# Editing a minibinder against the arginine repressor

The target was the arginine repressor from Actinomycetaceae.

Target sequence: MTLTVADSSRGGVSKSRRHAIIEEILSTEIISSQPELQDALEKRGISVAQATLSRDLIEVRATKVRDASGRQIYALATHVNNDMFREEAGEQKLKRWAEELLVGVAPAQNLLVLRTPAGAANFLASAIDAARYESVVGCVAGDDTILVICTSAETAQEFADKLLSFGK

Starting minibinder: SRRMRSLLAFFLALAARSPEDGDSFMGDFIDDAREEPGLYPGLSAREFRDFVRAHRAVRAEVRRLRAAQ

Co-folded model of the target and the binder:
């Protein structure tokens, strides 16, 4: 056996194996925080730094969702039953944040101008980016204003209508 | 930074109205910042610790309210 896998010199397992174990943990255990996930990994003999774990969660497409009891837990979009890991997890986050943060929406051609409370624009914009709408090319956030660039005037109007429906 | 202080103030005001909503929003911010360092420009390590401390207090309040049901 000549295969040598020198993953990071920490933890003693390859990245691929570590990711598979994270996926198993998230599929079989209730994990509400990164420290809890770190503890679960430690029980399986895997020591991982917090920064590495944060990157791992992004790469395996883990996200936080609310379970039936209202508790936020980490879940895989692709490996858990549809009730817990619905693709709407990204849209659920956007809906919840827009309900609290969206002050106004003004479409113009393929652009939307969104208004937020002071300091909150980048926070809301991150939820728009995370929802990964094909009709949204991208967005730029200031302090209380987001410029959203859509693919067309029609998609901009559709997205504006969607955002306004979240606040109702 | 002023932007970060404004955001923390918003989170605390939200938590005062709804501890569960404060817990959710703050948790999402903290997890995002951990998962992607640099996502929120101007967030210092000291400021991040302030968010974490504030969130811990809010989570304790949510747990207390749920236990009282």
């Amino acid at each position: 056996m000549t295969l040598t896998v020198a993953d990071s010199s920490r933890g003693g397992v390859s990245k691929s194996r570590r990711h598979a174990i994270i996926e198993e943990i998230l599929s079989t255990e209730i994990i509400s925080s990164q420290p809890e996930l770190q503890d679960a990994l430690e029980k399986r003999g895997i020591s991982v730094a917090q920064a590495t774990l944060s990157r791992d969660l992004i790469e395996v497409r883990a996200t936080k969702v609310r379970d039936a009891s209202g508790r936020q837990i980490y879940a895989l979009a692709t490996h858990v039953n549809n009730d817990m890991f619905r693709e709407e997890a990204g849209e659920q986050k956007l809906k919840r944040w827009a309900e609290e943060l969206l002050v106004g929406v003004a479409p113009a051609q393929n652009l939307l101008v969104l208004r937020t409370p002071a300091g909150a624009a980048n926070f809301l914009a991150s939820a728009i980016d995370a929802a990964r709408y094909e009709s949204v090319v991208g967005c730029v956030a200031g302090d209380d204003t987001i410029l959203v660039i859509c693919t067309s005037a029609e998609t901009a109007q559709e997205f504006a209508d969607k955002l306004l429906s979240f606040g109702k | 930074s002023r932007r970060m202080r404004s955001l923390l103030a918003f989170f605390l005001a939200l938590a005062a109205r709804s501890p569960e909503d404060g817990d959710s929003f703050m948790g999402d911010f903290i997890d995002d910042a951990r998962e992607e360092p640099g996502l929120y420009p101007g967030l210092s390590a000291r400021e991040f610790r302030d968010f974490v401390r504030a969130h811990r207090a809010v989570r304790a309040e949510v747990r207390r309210l749920r236990a009282a049901q």

All structures and changes in binding described here were predicted by computation, not measured.

## E35S

E35S, in the binder's second helix, left the ranking about the same. Glu35 had only grazed target Gln34 and Ser54, and serine only grazed target Ile58, so neither seemed to contribute much. The starting design remained the running best.

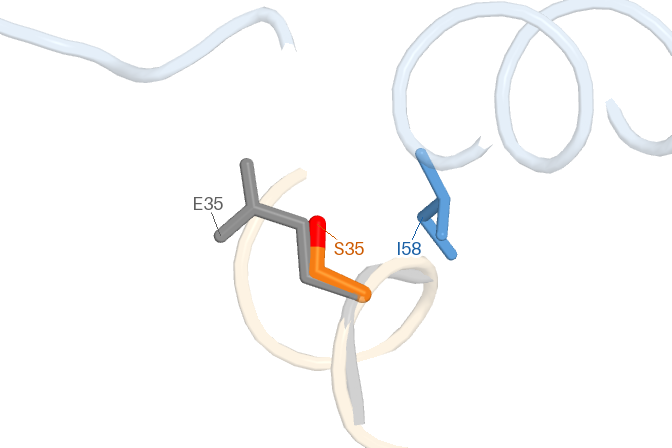
E35S near target Ile58, with the old binder laid onto the new pose; the old side chain is gray, the new one orange and target residues blue. Each close-up shows one of several predicted models, with close polar atoms joined by dashes; a bond that most other predictions lack is treated as absent in the text.

## S24R

S24R was disfavored by the calculation and set aside. Ser24, in the binder's second helix, had hydrogen-bonded to target Arg96. The variant could not be placed reliably, but a long, positive side chain beside a target arginine would plausibly bring both crowding and repulsion.

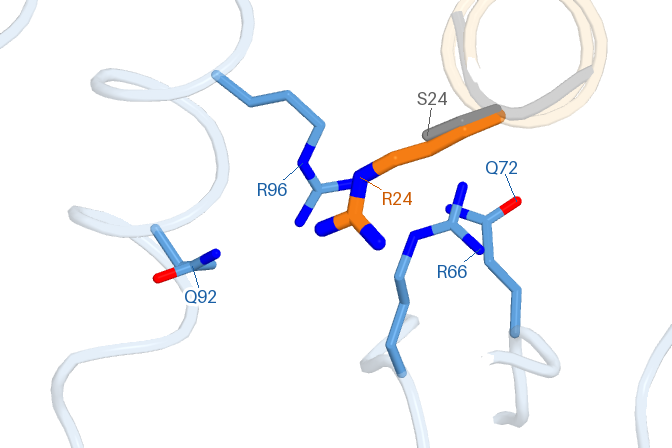
S24R laid onto the earlier pose, with target Arg66, Gln72, Gln92 and Arg96.

## D32H

With D32H the modelled interface improved, and this variant became the running best. Asp32, in the binder's second helix, had formed a salt bridge with target Lys93, whereas histidine lay against target Phe123 and Ser126. A ring may suit that aromatic neighborhood better than a carboxylate does.

Other contacts shifted too. Binder Met4 now packed against target Gly119, and binder Leu39 against target Asn122. Binder Phe25 and Tyr40 stopped packing against target Phe123, and the tyrosine's hydrogen bond moved from target Ser126 to the Phe123 backbone.

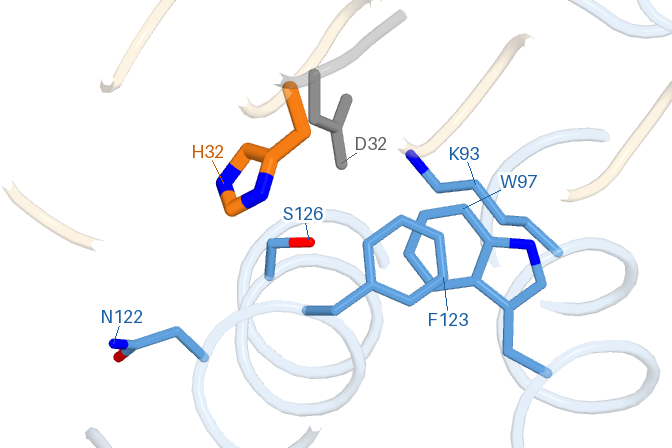
D32H with target Lys93, Phe123 and Ser126.

## F25W/R59V

F25W/R59V ranked far below the running best and was dropped. Binder Phe25 had rested against target Arg96, Trp97 and Glu100, while Arg59, in the binder's third helix, had a salt bridge to target Asp39. No dependable pose emerged. Tryptophan's bulk, the removal of the charge pair, or both could have been responsible.

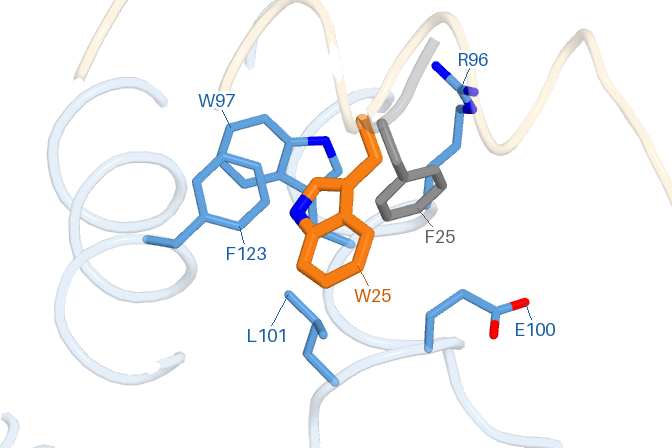
F25W laid onto the earlier pose, with target Arg96, Trp97 and Glu100.

## Y40L

Y40L made the modelled interaction much weaker and was not kept. From a binder loop, Tyr40 had packed against target Asn122 and hydrogen-bonded to the backbone of target Phe123. Leucine's placement was uncertain, but it offers neither a flat ring nor a hydroxyl to reproduce those contacts.

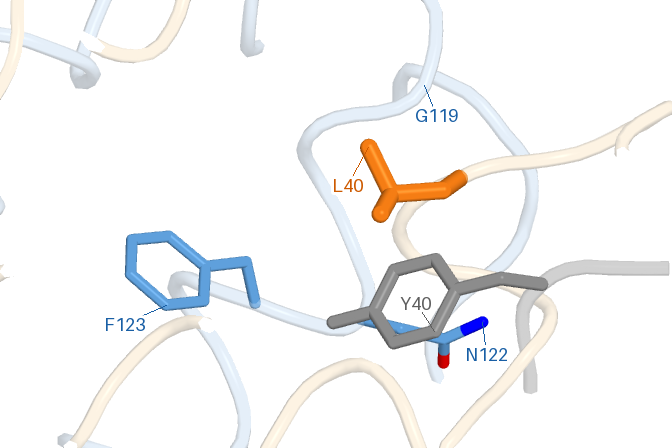
Y40L laid onto the earlier pose, with target Gly119, Asn122 and Phe123.

## Y40T

Y40T was strongly disfavored, so the binder retained Tyr40. This variant also lacked a reliable pose. Threonine has a hydroxyl, but holds it close to the main chain. Together, the two replacements suggested that tyrosine's ring and reach mattered beside target Asn122 and Phe123, and that hydrophobicity or polarity alone was not enough.

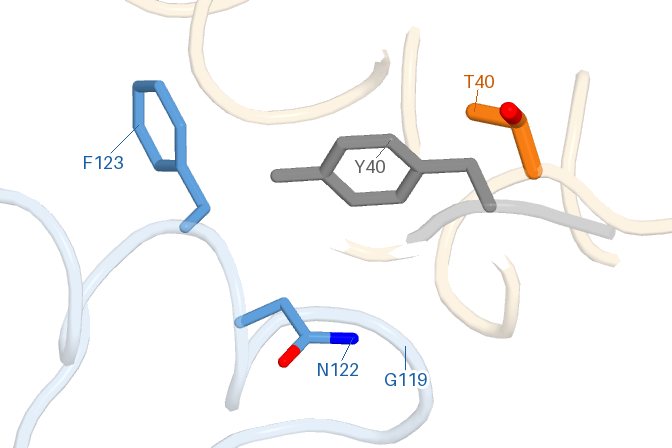
Y40T laid onto the earlier pose, with target Gly119, Asn122 and Phe123.

## F11I/F48L

With F11I/F48L the modelled interface deteriorated sharply, and both edits were discarded. Phe11, in the binder's first helix, had packed against target Phe123, while Phe48, in its third, only brushed target Gln50. The new contacts were uncertain. The smaller side chains may have cost aromatic packing at the interface or loosened the binder's own fold.

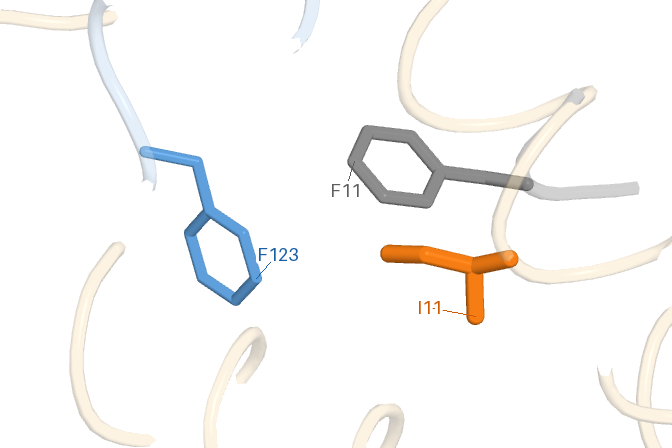
F11I with target Phe123.

## F29D/R34I

F29D/R34I, both in the second helix, ranked far lower and was not carried forward. Binder Phe29 had leaned on target Phe123, and binder Arg34 had hydrogen-bonded to target Gln38 and Gln50. The prediction gave no trustworthy arrangement. Burying a carboxylate against a ring is generally costly, and isoleucine's side chain cannot form hydrogen bonds, so either edit could have hurt.

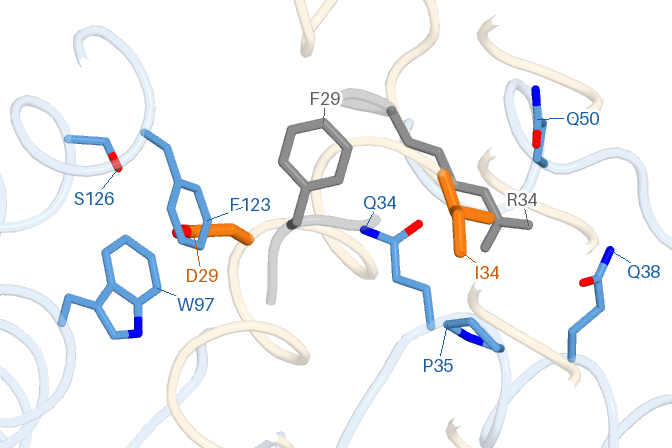
F29D/R34I laid onto the earlier pose, with target Gln38, Gln50 and Phe123.

## F10H/S24T

F10H/S24T weakened the modelled interaction, leaving the running best unchanged. In the binder's first helix, His10 preserved phenylalanine's packing against target Glu100 and Leu101 and added a hydrogen bond to Glu100. However, binder Thr24 lost serine's hydrogen bond to target Arg96, and binder Asp28 lost its own to target Trp97. Those losses may have outweighed the gain, though this variant could not separate the edits.

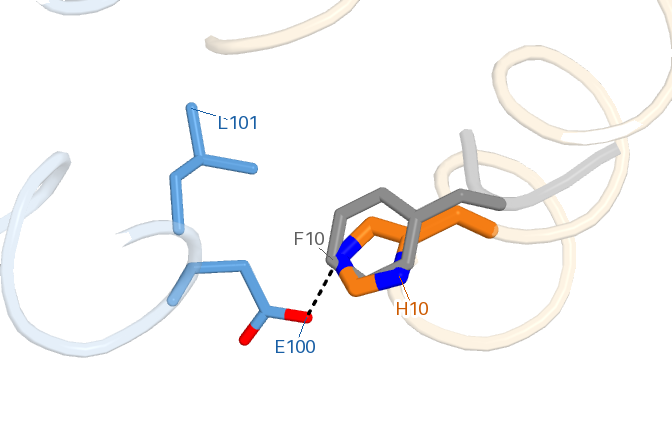
F10H with target Glu100 and Leu101.

## E35F

E35F was heavily disfavored by the calculation and dropped. In the running best, binder Glu35 made only glancing contact with target Gln34 and Tyr74, and the variant had no dependable pose, so contacts did not explain the result. Since serine had been tolerated earlier, added hydrophobic bulk seemed a likelier cause than lost charge.

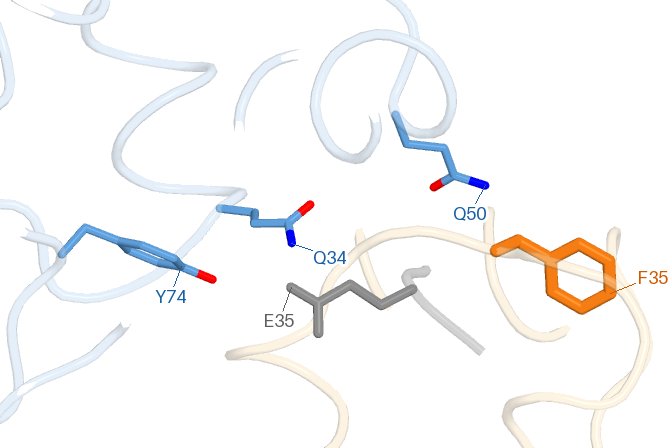
E35F laid onto the earlier pose, with target Gln34, Gln50 and Tyr74.

## L7K

L7K ranked much lower and was set aside. Leu7, in the binder's first helix, had sat against target Gly119 and Ala120. Lysine's position was uncertain, but these small, uncharged residues would offer little to compensate for burying its charge.

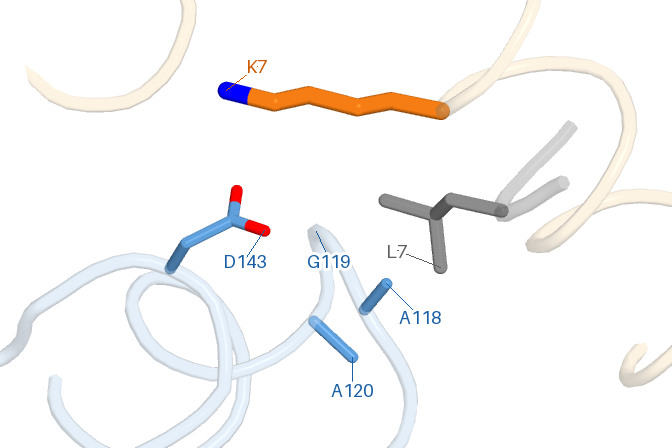
L7K with target Ala118, Gly119, Ala120 and Asp143.

## S24T

With S24T alone the modelled interface deteriorated, so the binder kept Ser24. The hydrogen bond to target Arg96 gave way to faint contact with that residue and target Gln72, and binder Met4 lost its packing against target Gly119. Threonine's extra methyl may have turned the hydroxyl away. This edit could therefore account for the F10H/S24T result, leaving the effect of F10H unresolved.

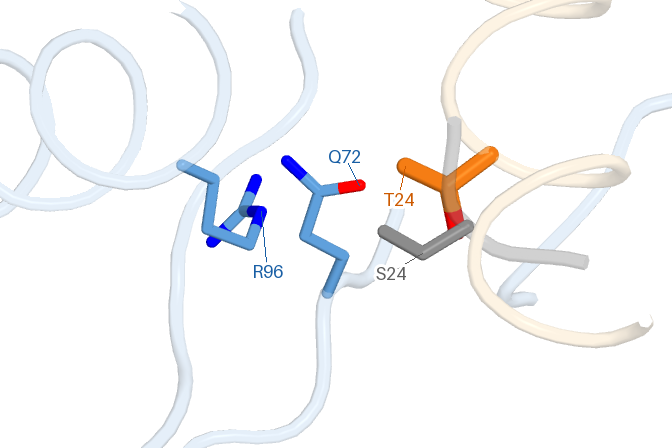
S24T with target Gln72 and Arg96.

## R17V

R17V greatly weakened the modelled interaction and was discarded. Arg17, in the binder's first helix, had formed a salt bridge with target Glu100. The variant could not be positioned reliably, but a short, neutral valine cannot make that pairing, which probably contributed to the drop.

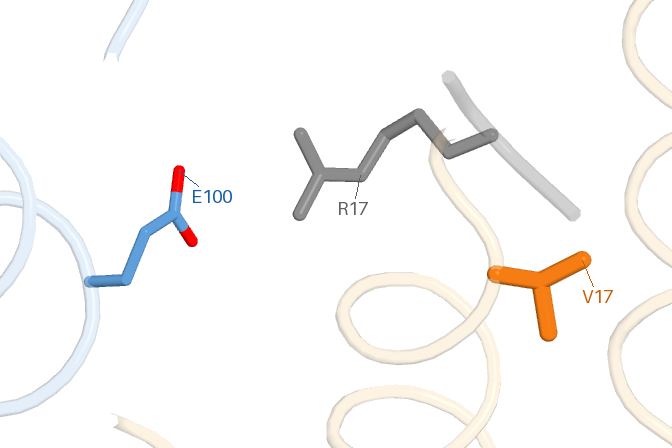
R17V laid onto the earlier pose, with target Glu100.

## R56P

R56P ranked far lower and was not adopted. Binder Arg56 had scarcely reached target Asp39, so there was little contact to lose. The variant's pose was uncertain. Proline lacks the backbone hydrogen-bond donor that a helix needs, making damage to the binder's third helix a plausible cause.

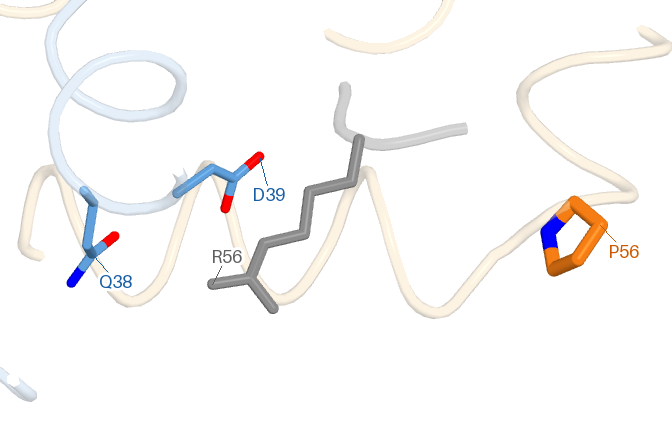
R56P laid onto the earlier pose, with target Gln38 and Asp39.

## D31H/R34Y

The calculation strongly disfavored D31H/R34Y, and neither edit was kept. Asp31, in the binder's second helix, had a salt bridge to target Lys64 and hydrogen bonds to target Tyr74 and the backbone of target Gln34. Binder Arg34 had hydrogen-bonded to target Gln38 and Gln50. A ring at either position might have disrupted this polar network, although no reliable pose showed how.

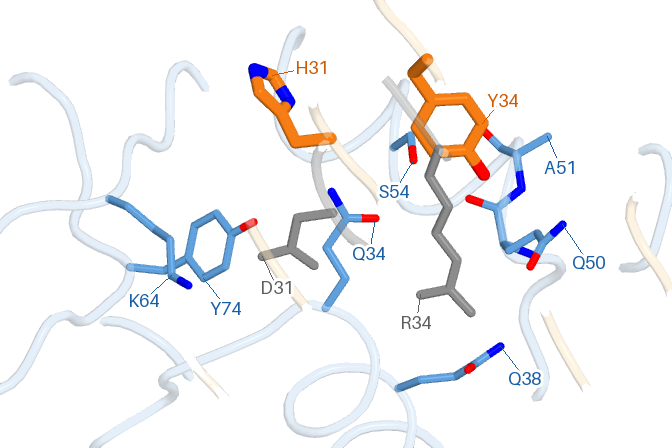
D31H/R34Y laid onto the earlier pose, with target Gln34, Gln38, Gln50, Lys64 and Tyr74.

## S6A/F25L

S6A/F25L ranked higher, and both edits joined D32H in the running best. Binder position 6 had no consistent target contact before or after, though alanine may have stabilized the first helix. Binder Leu25 kept the packing against target Trp97 and Glu100 and exchanged target Arg96 for Phe123, while binder His32 stopped packing against target Ser126.

The smaller, more flexible leucine may have fitted better between the target's rings. That would agree with the poor ranking of F25W/R59V, but neither variant isolated position 25.

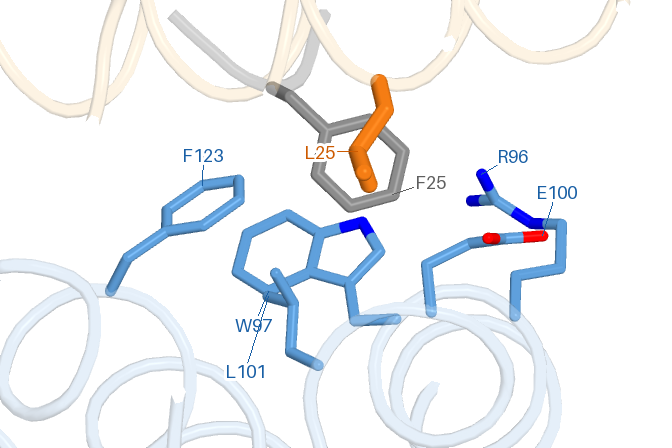
F25L with target Arg96, Trp97, Glu100 and Phe123.

## R3S

R3S made the modelled interaction much stronger and was carried into the running best. Near the start of the binder's first helix, Arg3 had packed against target Asp143 and formed a salt bridge with it. Serine made a hydrogen bond instead. Binder His32 gained a hydrogen bond to target Ser126, while binder Leu7 and Phe11 lost packing against target Gly119 and Phe123, respectively.

A short polar side chain may have let the helix settle more comfortably against the target's loops, though the contacts alone did not explain so large a gain.

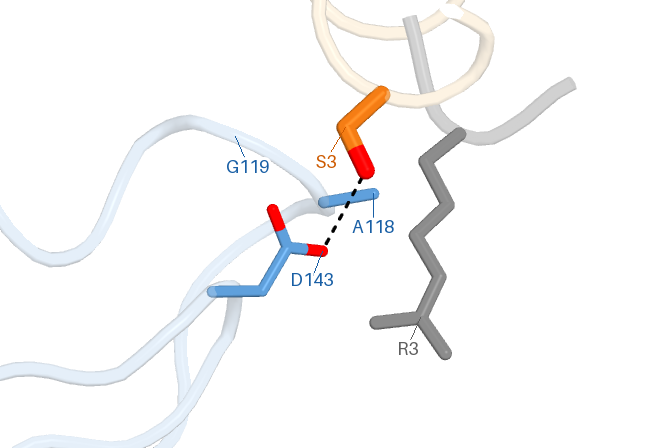
R3S with target Ala118, Gly119 and Asp143.

## S3T/F29V

With S3T/F29V the modelled interface deteriorated greatly, and the pair was dropped. Binder Ser3 had hydrogen-bonded to target Asp143, and binder Phe29 had packed against target Phe123. The new arrangement was uncertain. Both replacements branch near the backbone, which helices tend to disfavor, and valine may also have been too short to reach the target ring.

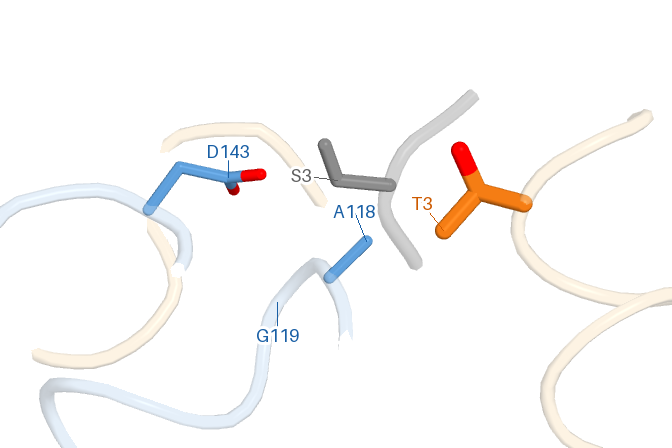
S3T laid onto the earlier pose, with target Ala118, Gly119 and Asp143.

## L7F

L7F ranked lower, so the binder retained Leu7. Leucine had packed against target Ala120, and phenylalanine reached target Gly119 and Phe123 as well. Binder Phe10 gained contact with target Glu100, but binder Met4 left target Gly119, and binder His32 lost its hydrogen bond to target Ser126. The larger ring apparently made its contacts at the expense of others.

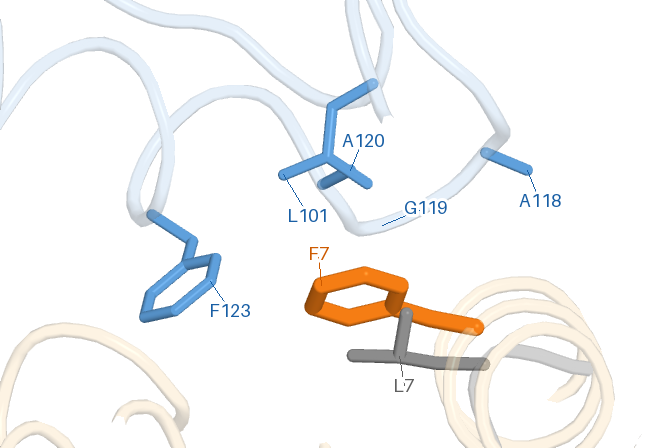
L7F with the old binder laid onto the new pose, showing target Gly119, Ala120 and Phe123.

## The final design

The best design overall was R3S/S6A/F25L/D32H. It ranked far above the start, and its interface was predicted with confidence.

Final sequence: SRSMRALLAFFLALAARSPEDGDSLMGDFIDHAREEPGLYPGLSAREFRDFVRAHRAVRAEVRRLRAAQ

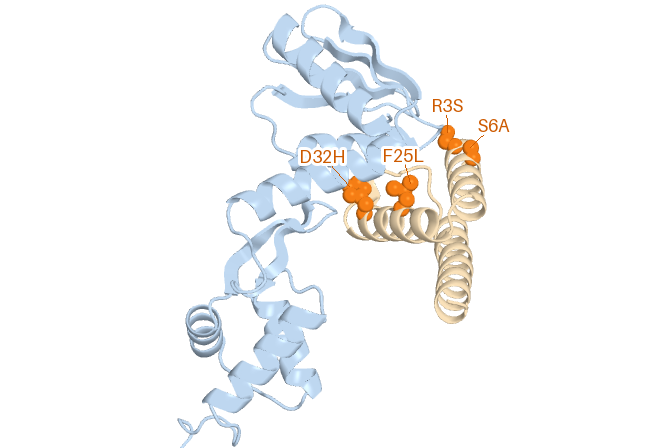
The final complex, with the target pale blue, the binder pale orange and the side chains of R3S/S6A/F25L/D32H as orange spheres.

## What this target wants from a binder

The predictions favored a hydrophobic center with closely fitted side chains. Binder Leu25 lay against target Trp97, Glu100, Leu101 and Phe123, and the rings of binder Phe29 and His32 also met Phe123. Along the first helix, binder Met4 and Leu7 covered target Gly119 and Ala120, and binder Phe10 covered target Leu101 and Pro117.

Around that center, they favored polar groups with suitable reach: short serines at binder positions 3 and 24 for target Asp143 and Arg96, a long, positive Arg17 for target Glu100, and the loop's Tyr40 for target Asn122 and the Phe123 backbone. Binder Asp28 added polar contacts with target Arg96 and Trp97, as did binder His32 with target Ser126.

On the binder, the predictions disfavored lysine or phenylalanine at position 7, valine at 17, arginine or threonine at 24, phenylalanine at 35, leucine or threonine at 40, and proline at 56. Replacing Phe11, Phe29, Asp31 or Arg34 also looked risky, although that evidence came only from paired edits.